Biochemist: The target is an antitoxin Xre/MbcA/ParS toxin-binding domain-containing protein from Aeromonas.

Target sequence: MGAHLWIVAGVAPGIIHRLAELMNTDSGLICRLAGISRSTVARKLRIEAPLSISQGTRVYGVVQALDAVLSLHEHDTTRAISWLSRPAWGLGGIAPAEVLTTQMGVLAVVDLVGRIRHGVCV

Starting nanobody, numbered sequentially along the chain: QVQLVESGGGLVQAGGSLRLSCAASGRTSSIYSMGWFRQAPGKERESVAAIATLVDSTHYADSVKGRFTISRDNSKNTVYLQMNSLKPEDTAVYYCAASSRLVVDSEEDFKYWGQGTQVTVSS

Computed backbone of the complex, before any changes:
């Protein structure tokens, strides 16, 4: 509960670049995961404005999904990104990366990771 | 693998100050949160303070708010706990802990632990 409240309130747009560095990937991917345009992030960085509440909420959802996927792949960022980009049976053939713009999609991905990690098929 | 080494513990009079340090070594590139926990004799270990580097956020136990400050040296993989206005009830073994989780909610999220450093506050 605490971490969610912090991320939503006044999230700095620089988090997009920090996540890209963390995942050893480009910021365009992080933008696509969060449903925030690259131009919006660039503008907000220039004017030193925070992300909107809805944008911050989506970034937090991406952070939750990345956390789960990194844990699944022993923090191998290449494998985590690859897993996010491939169609998943547990998502009806949709890639996890395509559903992270919504809370339902984030929950579905986190749940899928939990099932894989603990071997729960039922 | 990540190793954590605490330092800075010792004996101090009530009202005094101490600064604890925790140096992380090994595979530290995947460490995204660090924190301090403490355990007094006969009590369960409790969280004291934590810092997450992703969103530059800090968390403090209510009992230490306003007195303790957690900070990080970005260049050295080191976290500090500045403890001011110390009280006898702050007496405990203080543990540094680290997490590879991007989101931390509880002690279970911290997989790496130091050996602890004793802090004793005399009245």
């Amino acid at each position: 509960m605490g971490a969610h409240l912090w991320i939503v309130a006044g999230v700095a747009p620089g988090i997009i670049h920090r996540l890209a560095e963390l995942m050893n990937t480009d910021s365009g991917l992080i933008c696509r995961l969060a449903g925030i345009s690259r131009s919006t992030v660039a503008r907000k960085l220039r004017i030193e404005a925070p992300l909107s509440i809805s944008q911050g909420t989506r970034v937090y959802g991406v952070v939750q999904a990345l956390d789960a996927v990194l844990s699944l792949h022993e923090h191998d960022t290449t494998r985590a990104i690859s897993w996010l980009s491939r169609p998943a049976w547990g998502l009806g053939g949709i890639a996890p990366a395509e559903v992270l713009t919504t809370q339902m999609g984030v929950l579905a991905v986190v749940d899928l990771v939990g099932r894989i990690r603990h071997g729960v098929c039922v | 693998q990540v190793q954590l080494v605490e330092s800075g513990g010792g004996l101090v009079q009530a009202g005094g100050s101490l600064r604890l340090s925790c140096a992380a070594s090994g595979r530290t590139s995947s460490i995204y949160s660090m924190g301090w926990f403490r355990q007094a004799p006969g009590k369960e270990r409790e969280s004291v303070a934590a810092i997450a580097t992703l969103v530059d956020s800090t968390h403090y136990a209510d009992s230490v708010k306003g007195r303790f400050t957690i900070s990080r040296d970005n260049s050295k993989n080191t976290v500090y706990l500045q403890m001011n206005s110390l009280k006898p009830e702050d007496t405990a073994v203080y543990y540094c802990a680290a997490s590879s989780r991007l989101v931390v909610d509880s002690e279970e999220d911290f997989k790496y632990w130091g050996q602890g450093t004793q802090v004793t506050v005399s009245s």

Structural biologist: Every structure and change in binding discussed here is a computational prediction, not an experimental observation.

Biochemist: What happens with Ser30→His in the binder's CDR1 and Leu102→His in its CDR3?

Structural biologist: That variant is predicted to bind much worse. Originally, Ser30 only grazes the target's His75, whereas Leu102 rests against the target's helical residues Val63, Leu66, Asp67 and Leu70 and makes a backbone hydrogen bond to Asp67. The variant cannot be placed reliably on the target. A polar ring probably suits that largely hydrophobic patch poorly, though either substitution could contribute.

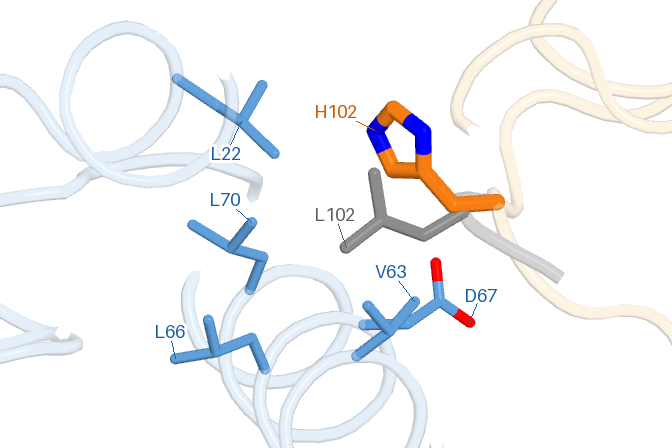
Leu102→His beside the target's Val63, Leu66, Asp67 and Leu70, with the old side chain gray, the new one orange and target residues blue. The close-ups each come from a single predicted structure, whose polar contacts are dashed; the text follows the consensus of the predictions, so the two can differ.

Biochemist: And Arg101→Ile, in CDR3 of the starting design?

Structural biologist: The prediction is that it is very harmful. Arg101 lies against the target's Asp67 and forms a salt bridge with it; with isoleucine, no trustworthy binding arrangement emerges. Isoleucine branches close to the backbone and may fit this loop badly. The result does not establish that the lost charge is the cause.

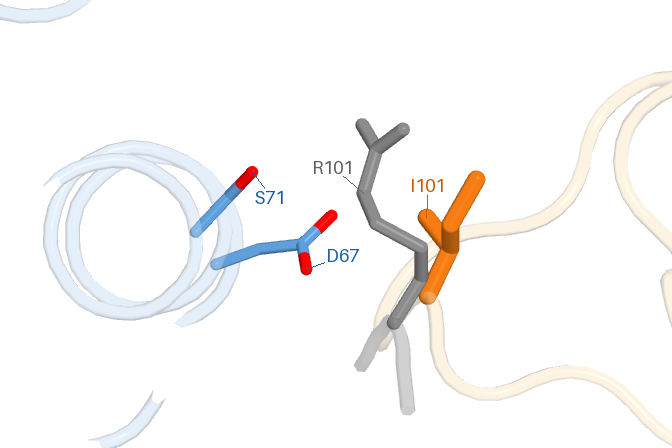
Arg101→Ile near the target's Asp67 and Ser71.

Biochemist: How about Ser30→Gly together with Leu54→Thr in CDR2?

Structural biologist: The pair is predicted to bind worse, so the starting design stays. Leu54 nestles among the target's Ile15, Leu19 and Val63, with a backbone hydrogen bond to Arg18. The variant's placement is uncertain, so its contacts cannot be read. Shorter, more polar threonine would plausibly cover that hydrophobic surface less well, but glycine may also loosen CDR1.

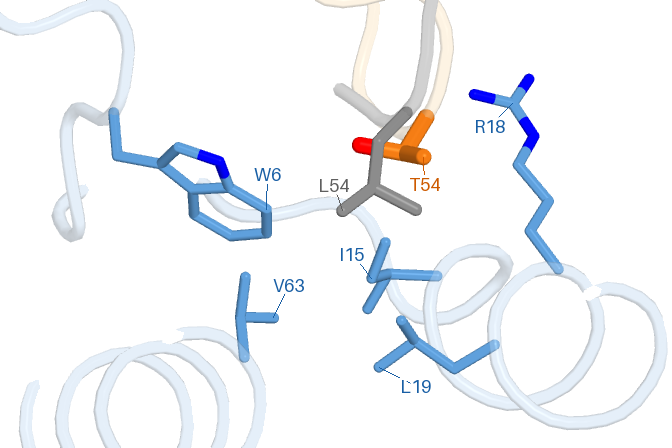
Leu54→Thr with the target's Ile15, Arg18, Leu19 and Val63.

Biochemist: What do Asp56→Glu in CDR2 and Lys111→Gln in CDR3 do?

Structural biologist: They are predicted to be harmless, with no real gain, and are not kept. Asp56 hardly reaches the target's Arg18, while the longer glutamate lies against it and forms a salt bridge. The binder's Leu54 also meets Arg18, but its Ser100 loses a hydrogen bond to the target's His75, so gains and losses may cancel. Position 111 makes no lasting contact in either form.

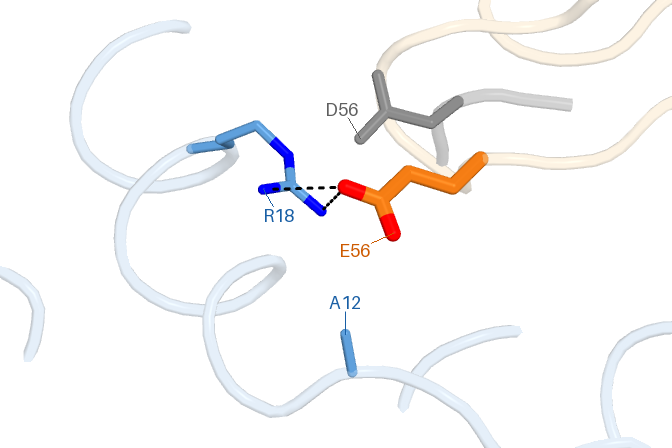
Asp56→Glu near the target's Ala12 and Arg18.

Biochemist: What about Val103→Ile in CDR3?

Structural biologist: This one is predicted to bind better and becomes the best design so far. Valine only brushes the target's Tyr60, Val63 and Asp67, whereas isoleucine sits firmly against Tyr60, Val63 and Gln64. Its extra carbon seems to close a gap against the helix while preserving the hydrophobic, branched character of the side chain.

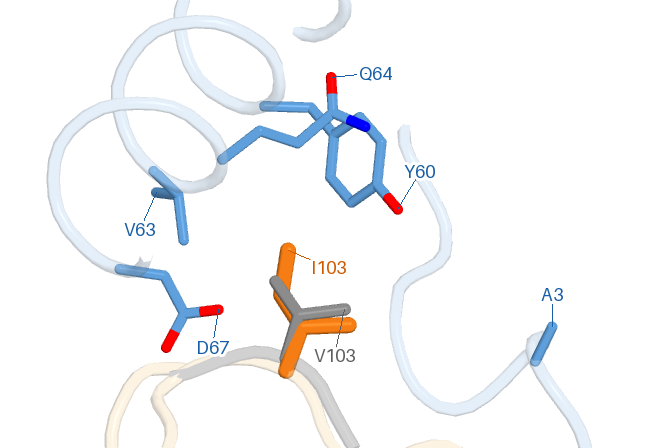
Val103→Ile with the target's Tyr60, Val63, Gln64 and Asp67.

Biochemist: With Ile103 in place, what does Arg101→Lys do?

Structural biologist: It is predicted to bind about the same and is set aside. Lysine still leans on the target's Asp67, though without the salt bridge. The binder's Ile103 gains a backbone hydrogen bond to Asp67, while its Asp56 loses a salt bridge to the target's Arg18, and its Leu102 loses touch with Leu70. The ion pair at position 101 therefore looks dispensable here.

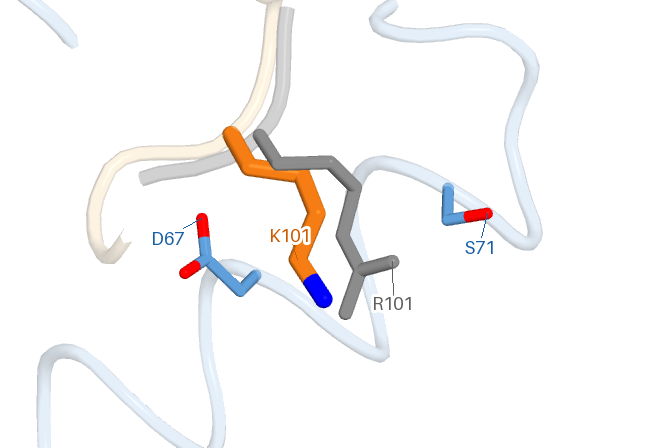
Arg101→Lys beside the target's Asp67 and Ser71.

Biochemist: And Val55→Asp in CDR2, combined with Ser100→Asn in CDR3?

Structural biologist: The combination is predicted to be helpful, and both substitutions carry forward. Val55 touches the target's Trp6 and Ile15, while aspartate has no consistent partner in this model. Asn100 keeps serine's packing and hydrogen bonding with His75, in a target loop, and adds a backbone hydrogen bond to it. That could explain the gain, but aspartate may also suit a partly exposed site, and their contributions cannot be separated.

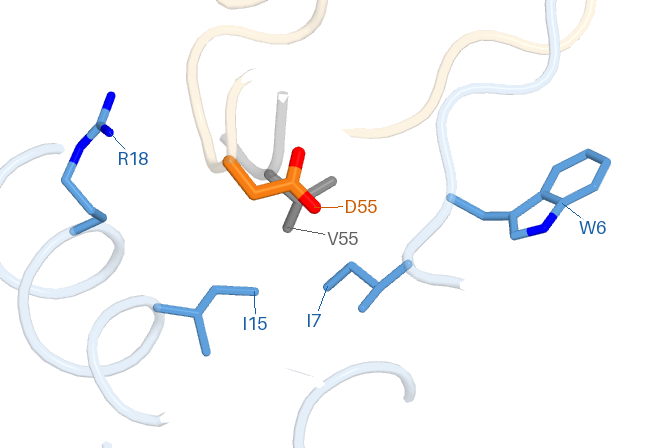
Val55→Asp near the target's Trp6, Ile15 and Arg18.

Biochemist: Does Met34→Ser in CDR1 make a difference?

Structural biologist: Predicted binding is essentially unchanged, and methionine stays. Neither side chain engages the target. This position usually points into the nanobody's core, so tolerance in a binding prediction says little about folding stability.

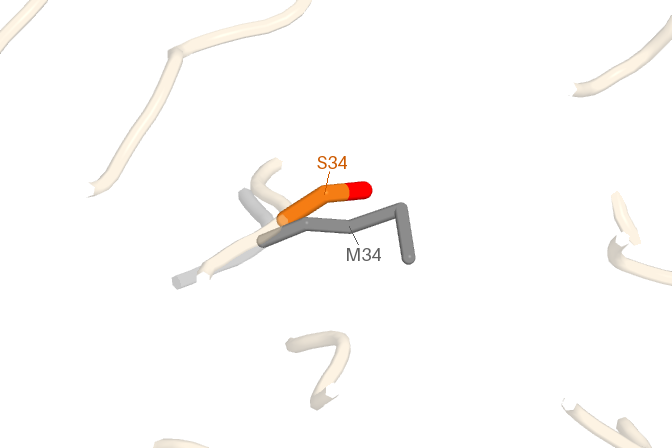
Met34→Ser, with no target residue near enough to be drawn.

Biochemist: What comes of His59→Leu in CDR2 with Asp105→Phe in CDR3?

Structural biologist: Together they are predicted to be harmful and are dropped. Both positions face the beginning of the target chain. His59 rests on the target's His4 and Leu5, but leucine merely skims Ala3. Asp105 makes a backbone-to-backbone hydrogen bond with Ala3, which gives way to glancing contacts between phenylalanine and Met1, Gly2 and Ala3. Added hydrophobicity apparently achieves little without a snug surface to bury it against.

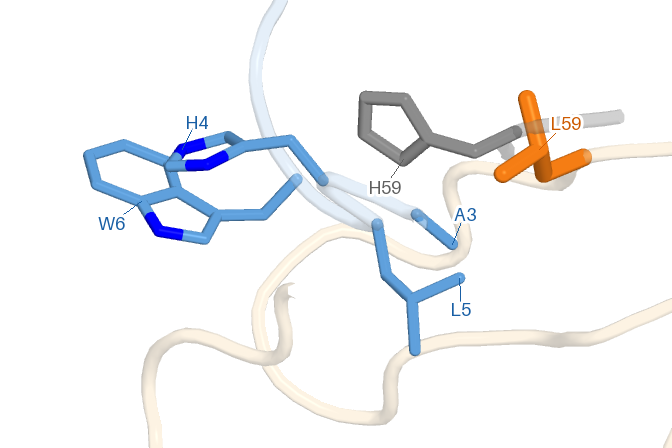
His59→Leu with the target's Ala3, His4 and Leu5.

Biochemist: How does the design take Ser33→Val in CDR1 and Ser106→Asn in CDR3?

Structural biologist: They are predicted to be harmless but no improvement, so neither is retained. Position 33 stays at the fringe of the target's Leu5. Ser106 scarcely meets the target's Met1, whereas Asn106 forms a backbone-to-backbone hydrogen bond with it. A bond to a probably mobile chain end may be worth little.

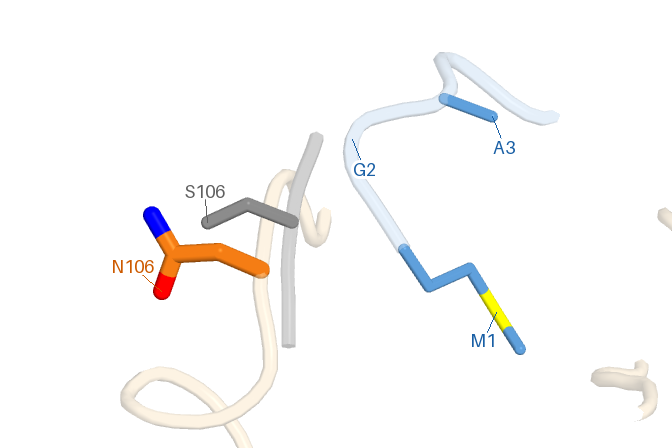
Ser106→Asn near the target's Met1, Gly2 and Ala3.

Biochemist: What about Tyr32→Gly in CDR1 along with Leu102→Val?

Structural biologist: The variant is predicted to bind worse and is not adopted. Tyr32 covers the target's Leu22 and Leu70, and glycine loses that contact. Val102 keeps the backbone hydrogen bond to the target's Asp67 but none of leucine's packing. The binder shifts: its Ile103 leaves the target's Tyr60 and Val63, and its Asn100 loses a hydrogen bond to His75. New contacts from the binder's Asp55 to Tyr60 and Arg101 to Ser71 do not appear to compensate. Shrinking both side chains probably leaves the hydrophobic surface underfilled.

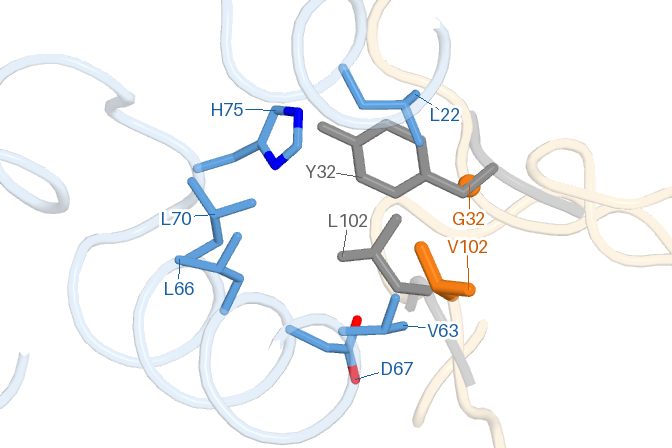
Leu102→Val and Tyr32→Gly with the target's Leu22, Val63, Leu66, Asp67 and Leu70.

Biochemist: And Thr53→Arg in CDR2 with Phe110→Trp in CDR3?

Structural biologist: This variant is predicted to bind much better, making it the best design so far. Arg53 preserves threonine's backbone hydrogen bond to the target's Arg18 and also lies against Leu22, a contact suited to arginine's long hydrocarbon stem. Neither residue at position 110 steadily touches the target, though tryptophan might support CDR3 from within. The contacts alone do not explain so large a gain, and neither substitution can take sole credit.

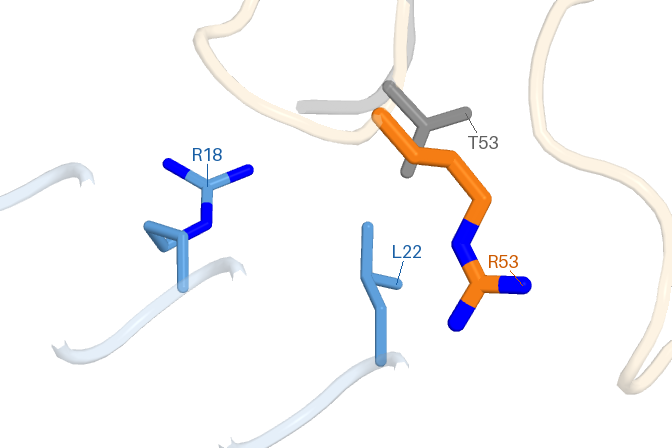
Thr53→Arg beside the target's Arg18 and Leu22.

Biochemist: On that background, what do Tyr32→Ser and Asp105→Pro do?

Structural biologist: They are predicted to be very harmful, and both are discarded. Serine gives up tyrosine's hold on the target's Leu22 and Leu70 and only grazes His75. Proline loses aspartate's faint contact with the target's Met1. The binder's Leu54 gains a backbone hydrogen bond to the target's Arg18 but stops packing against it and Leu22. The binder's Arg53 also comes near Arg18's like charge, replacing its Arg72 there. Both variants lacking the ring at position 32 fare poorly, suggesting it matters, although proline could also distort CDR3.

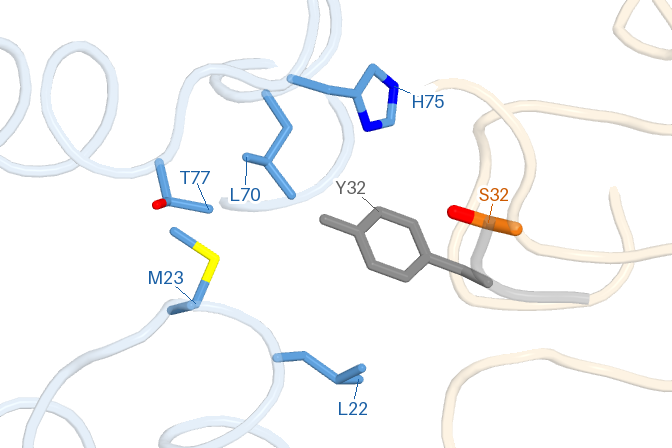
Tyr32→Ser with the target's Leu22, Leu70 and His75.

Biochemist: What happens with Arg101→Leu and Asp105→Asn?

Structural biologist: The design is predicted to bind about as well as before, and the pair is not kept. Leu101 rests on the target's Asp67 without a salt bridge, and position 105 remains barely in reach of Met1. The binder's Ile103 gains a backbone hydrogen bond to Asp67, while its Leu102 loses the target's Leu66 and Leu70, and its Leu54 loses Arg18. Position 101 apparently needs no positive charge here. The earlier predicted harm from isoleucine may reflect its shape or the different starting background.

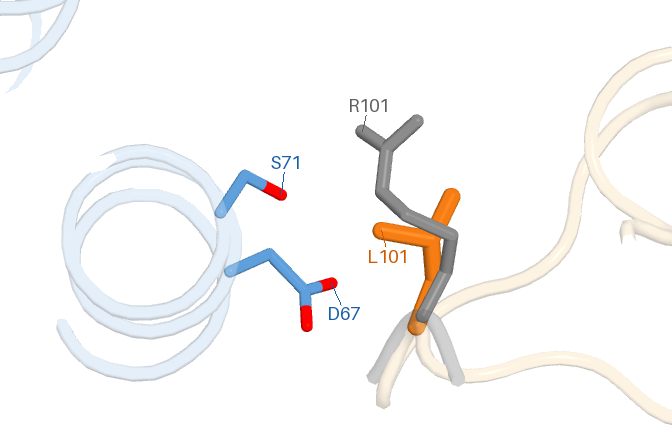
Arg101→Leu near the target's Asp67 and Ser71.

Biochemist: How about Asn100→Arg together with Arg101→Lys?

Structural biologist: The pair is predicted to bind better and is carried forward. Arg100 lies against the target's His75 without asparagine's hydrogen bonds, and Lys101 touches Asp67 without arginine's salt bridge. Hydrophobic contacts rearrange: the binder's Tyr32 trades the target's Leu70 for Met23, and its Leu102 gains Leu19 and Met23 while losing Leu66. The binder's Leu54 also stops packing against Arg18. Better seating on the hydrophobic surface may outweigh the lost polar bonds. Lysine alone was neutral earlier, which hints at a role for Arg100, but the background has since changed.

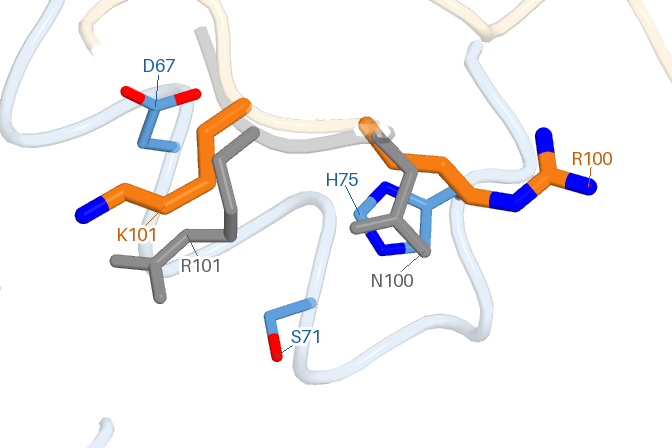
Asn100→Arg and Arg101→Lys with the target's Asp67, Ser71 and His75.

Biochemist: And Leu54→Pro with Asp55→Ile in CDR2?

Structural biologist: That is predicted to bind much worse and is not retained. Leu54 spans the target's Ile15, Leu19, Leu22 and Val63; proline keeps Ile15 and Leu19 but meets Trp6 and Arg18 in place of the others. Asp55, which now hydrogen-bonds to the target's Trp6, gives way to an isoleucine resting on Ile15 and Arg18. The binder moves, and although its Ile103 gains the target's Gln64, Arg18 loses both the backbone hydrogen bond from the binder's Arg53 and the salt bridge from its Asp56. Proline may reshape the loop, but the two effects are entangled.

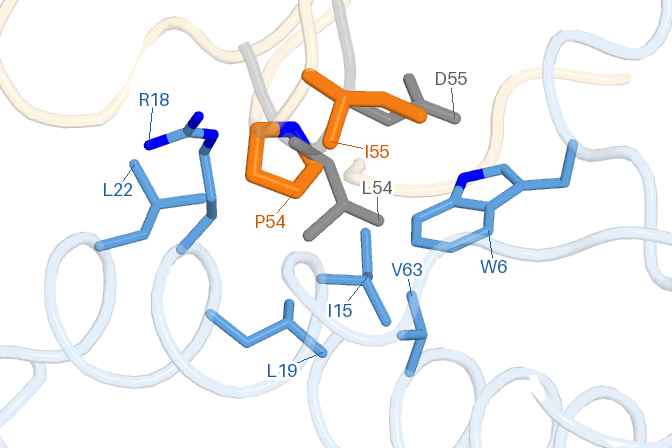
Leu54→Pro and Asp55→Ile among the target's Trp6, Ile15, Arg18, Leu19, Leu22 and Val63.

Biochemist: Which design is best overall?

Structural biologist: The one carrying Thr53→Arg, Val55→Asp, Ser100→Arg, Arg101→Lys, Val103→Ile and Phe110→Trp. It is predicted to bind much better than the starting nanobody, with a confidently modelled interface.

Its sequence is: QVQLVESGGGLVQAGGSLRLSCAASGRTSSIYSMGWFRQAPGKERESVAAIARLDDSTHYADSVKGRFTISRDNSKNTVYLQMNSLKPEDTAVYYCAASRKLIVDSEEDWKYWGQGTQVTVSS

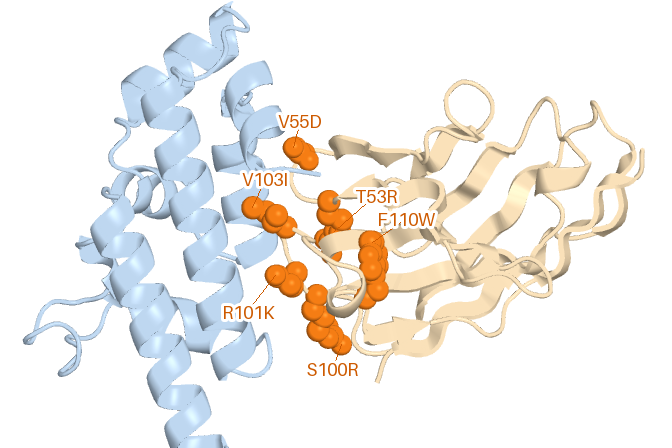
The whole final complex, with the target pale blue, the binder pale orange and side chains that differ from the start as orange spheres.

Biochemist: So what does this target want from a binder?

Structural biologist: The predictions favor close hydrophobic coverage of its helices. On the binder, that means an aromatic ring at 32 against the target's Leu22 and Met23, leucine at 54 against Ile15, Leu19, Leu22 and Val63, leucine at 102 against Leu19, Met23 and Val63, and isoleucine at 103 against Tyr60 and Val63. Only the gain at 103 comes from a lone substitution.

Around that core, they favor the binder's Arg53 reaching the target's Leu22, with Trp110 as its accompanying change, and backbone hydrogen bonds from 53 to Arg18 and from 102 and 103 to Asp67. The binder's Asp55 pairs with the target's Trp6, an acidic residue at 56 complements Arg18, and Arg100 lies against His75. Arginine, lysine or leucine can serve at 101.

They disfavor isoleucine at 101 and the combinations that shrink or add polarity to 32, 54 or 102, put proline at 54 or 105, or make 59 and 105 hydrophobic. An extra hydrogen bond or salt bridge is no guarantee of stronger predicted binding, so preserving the hydrophobic fit comes first.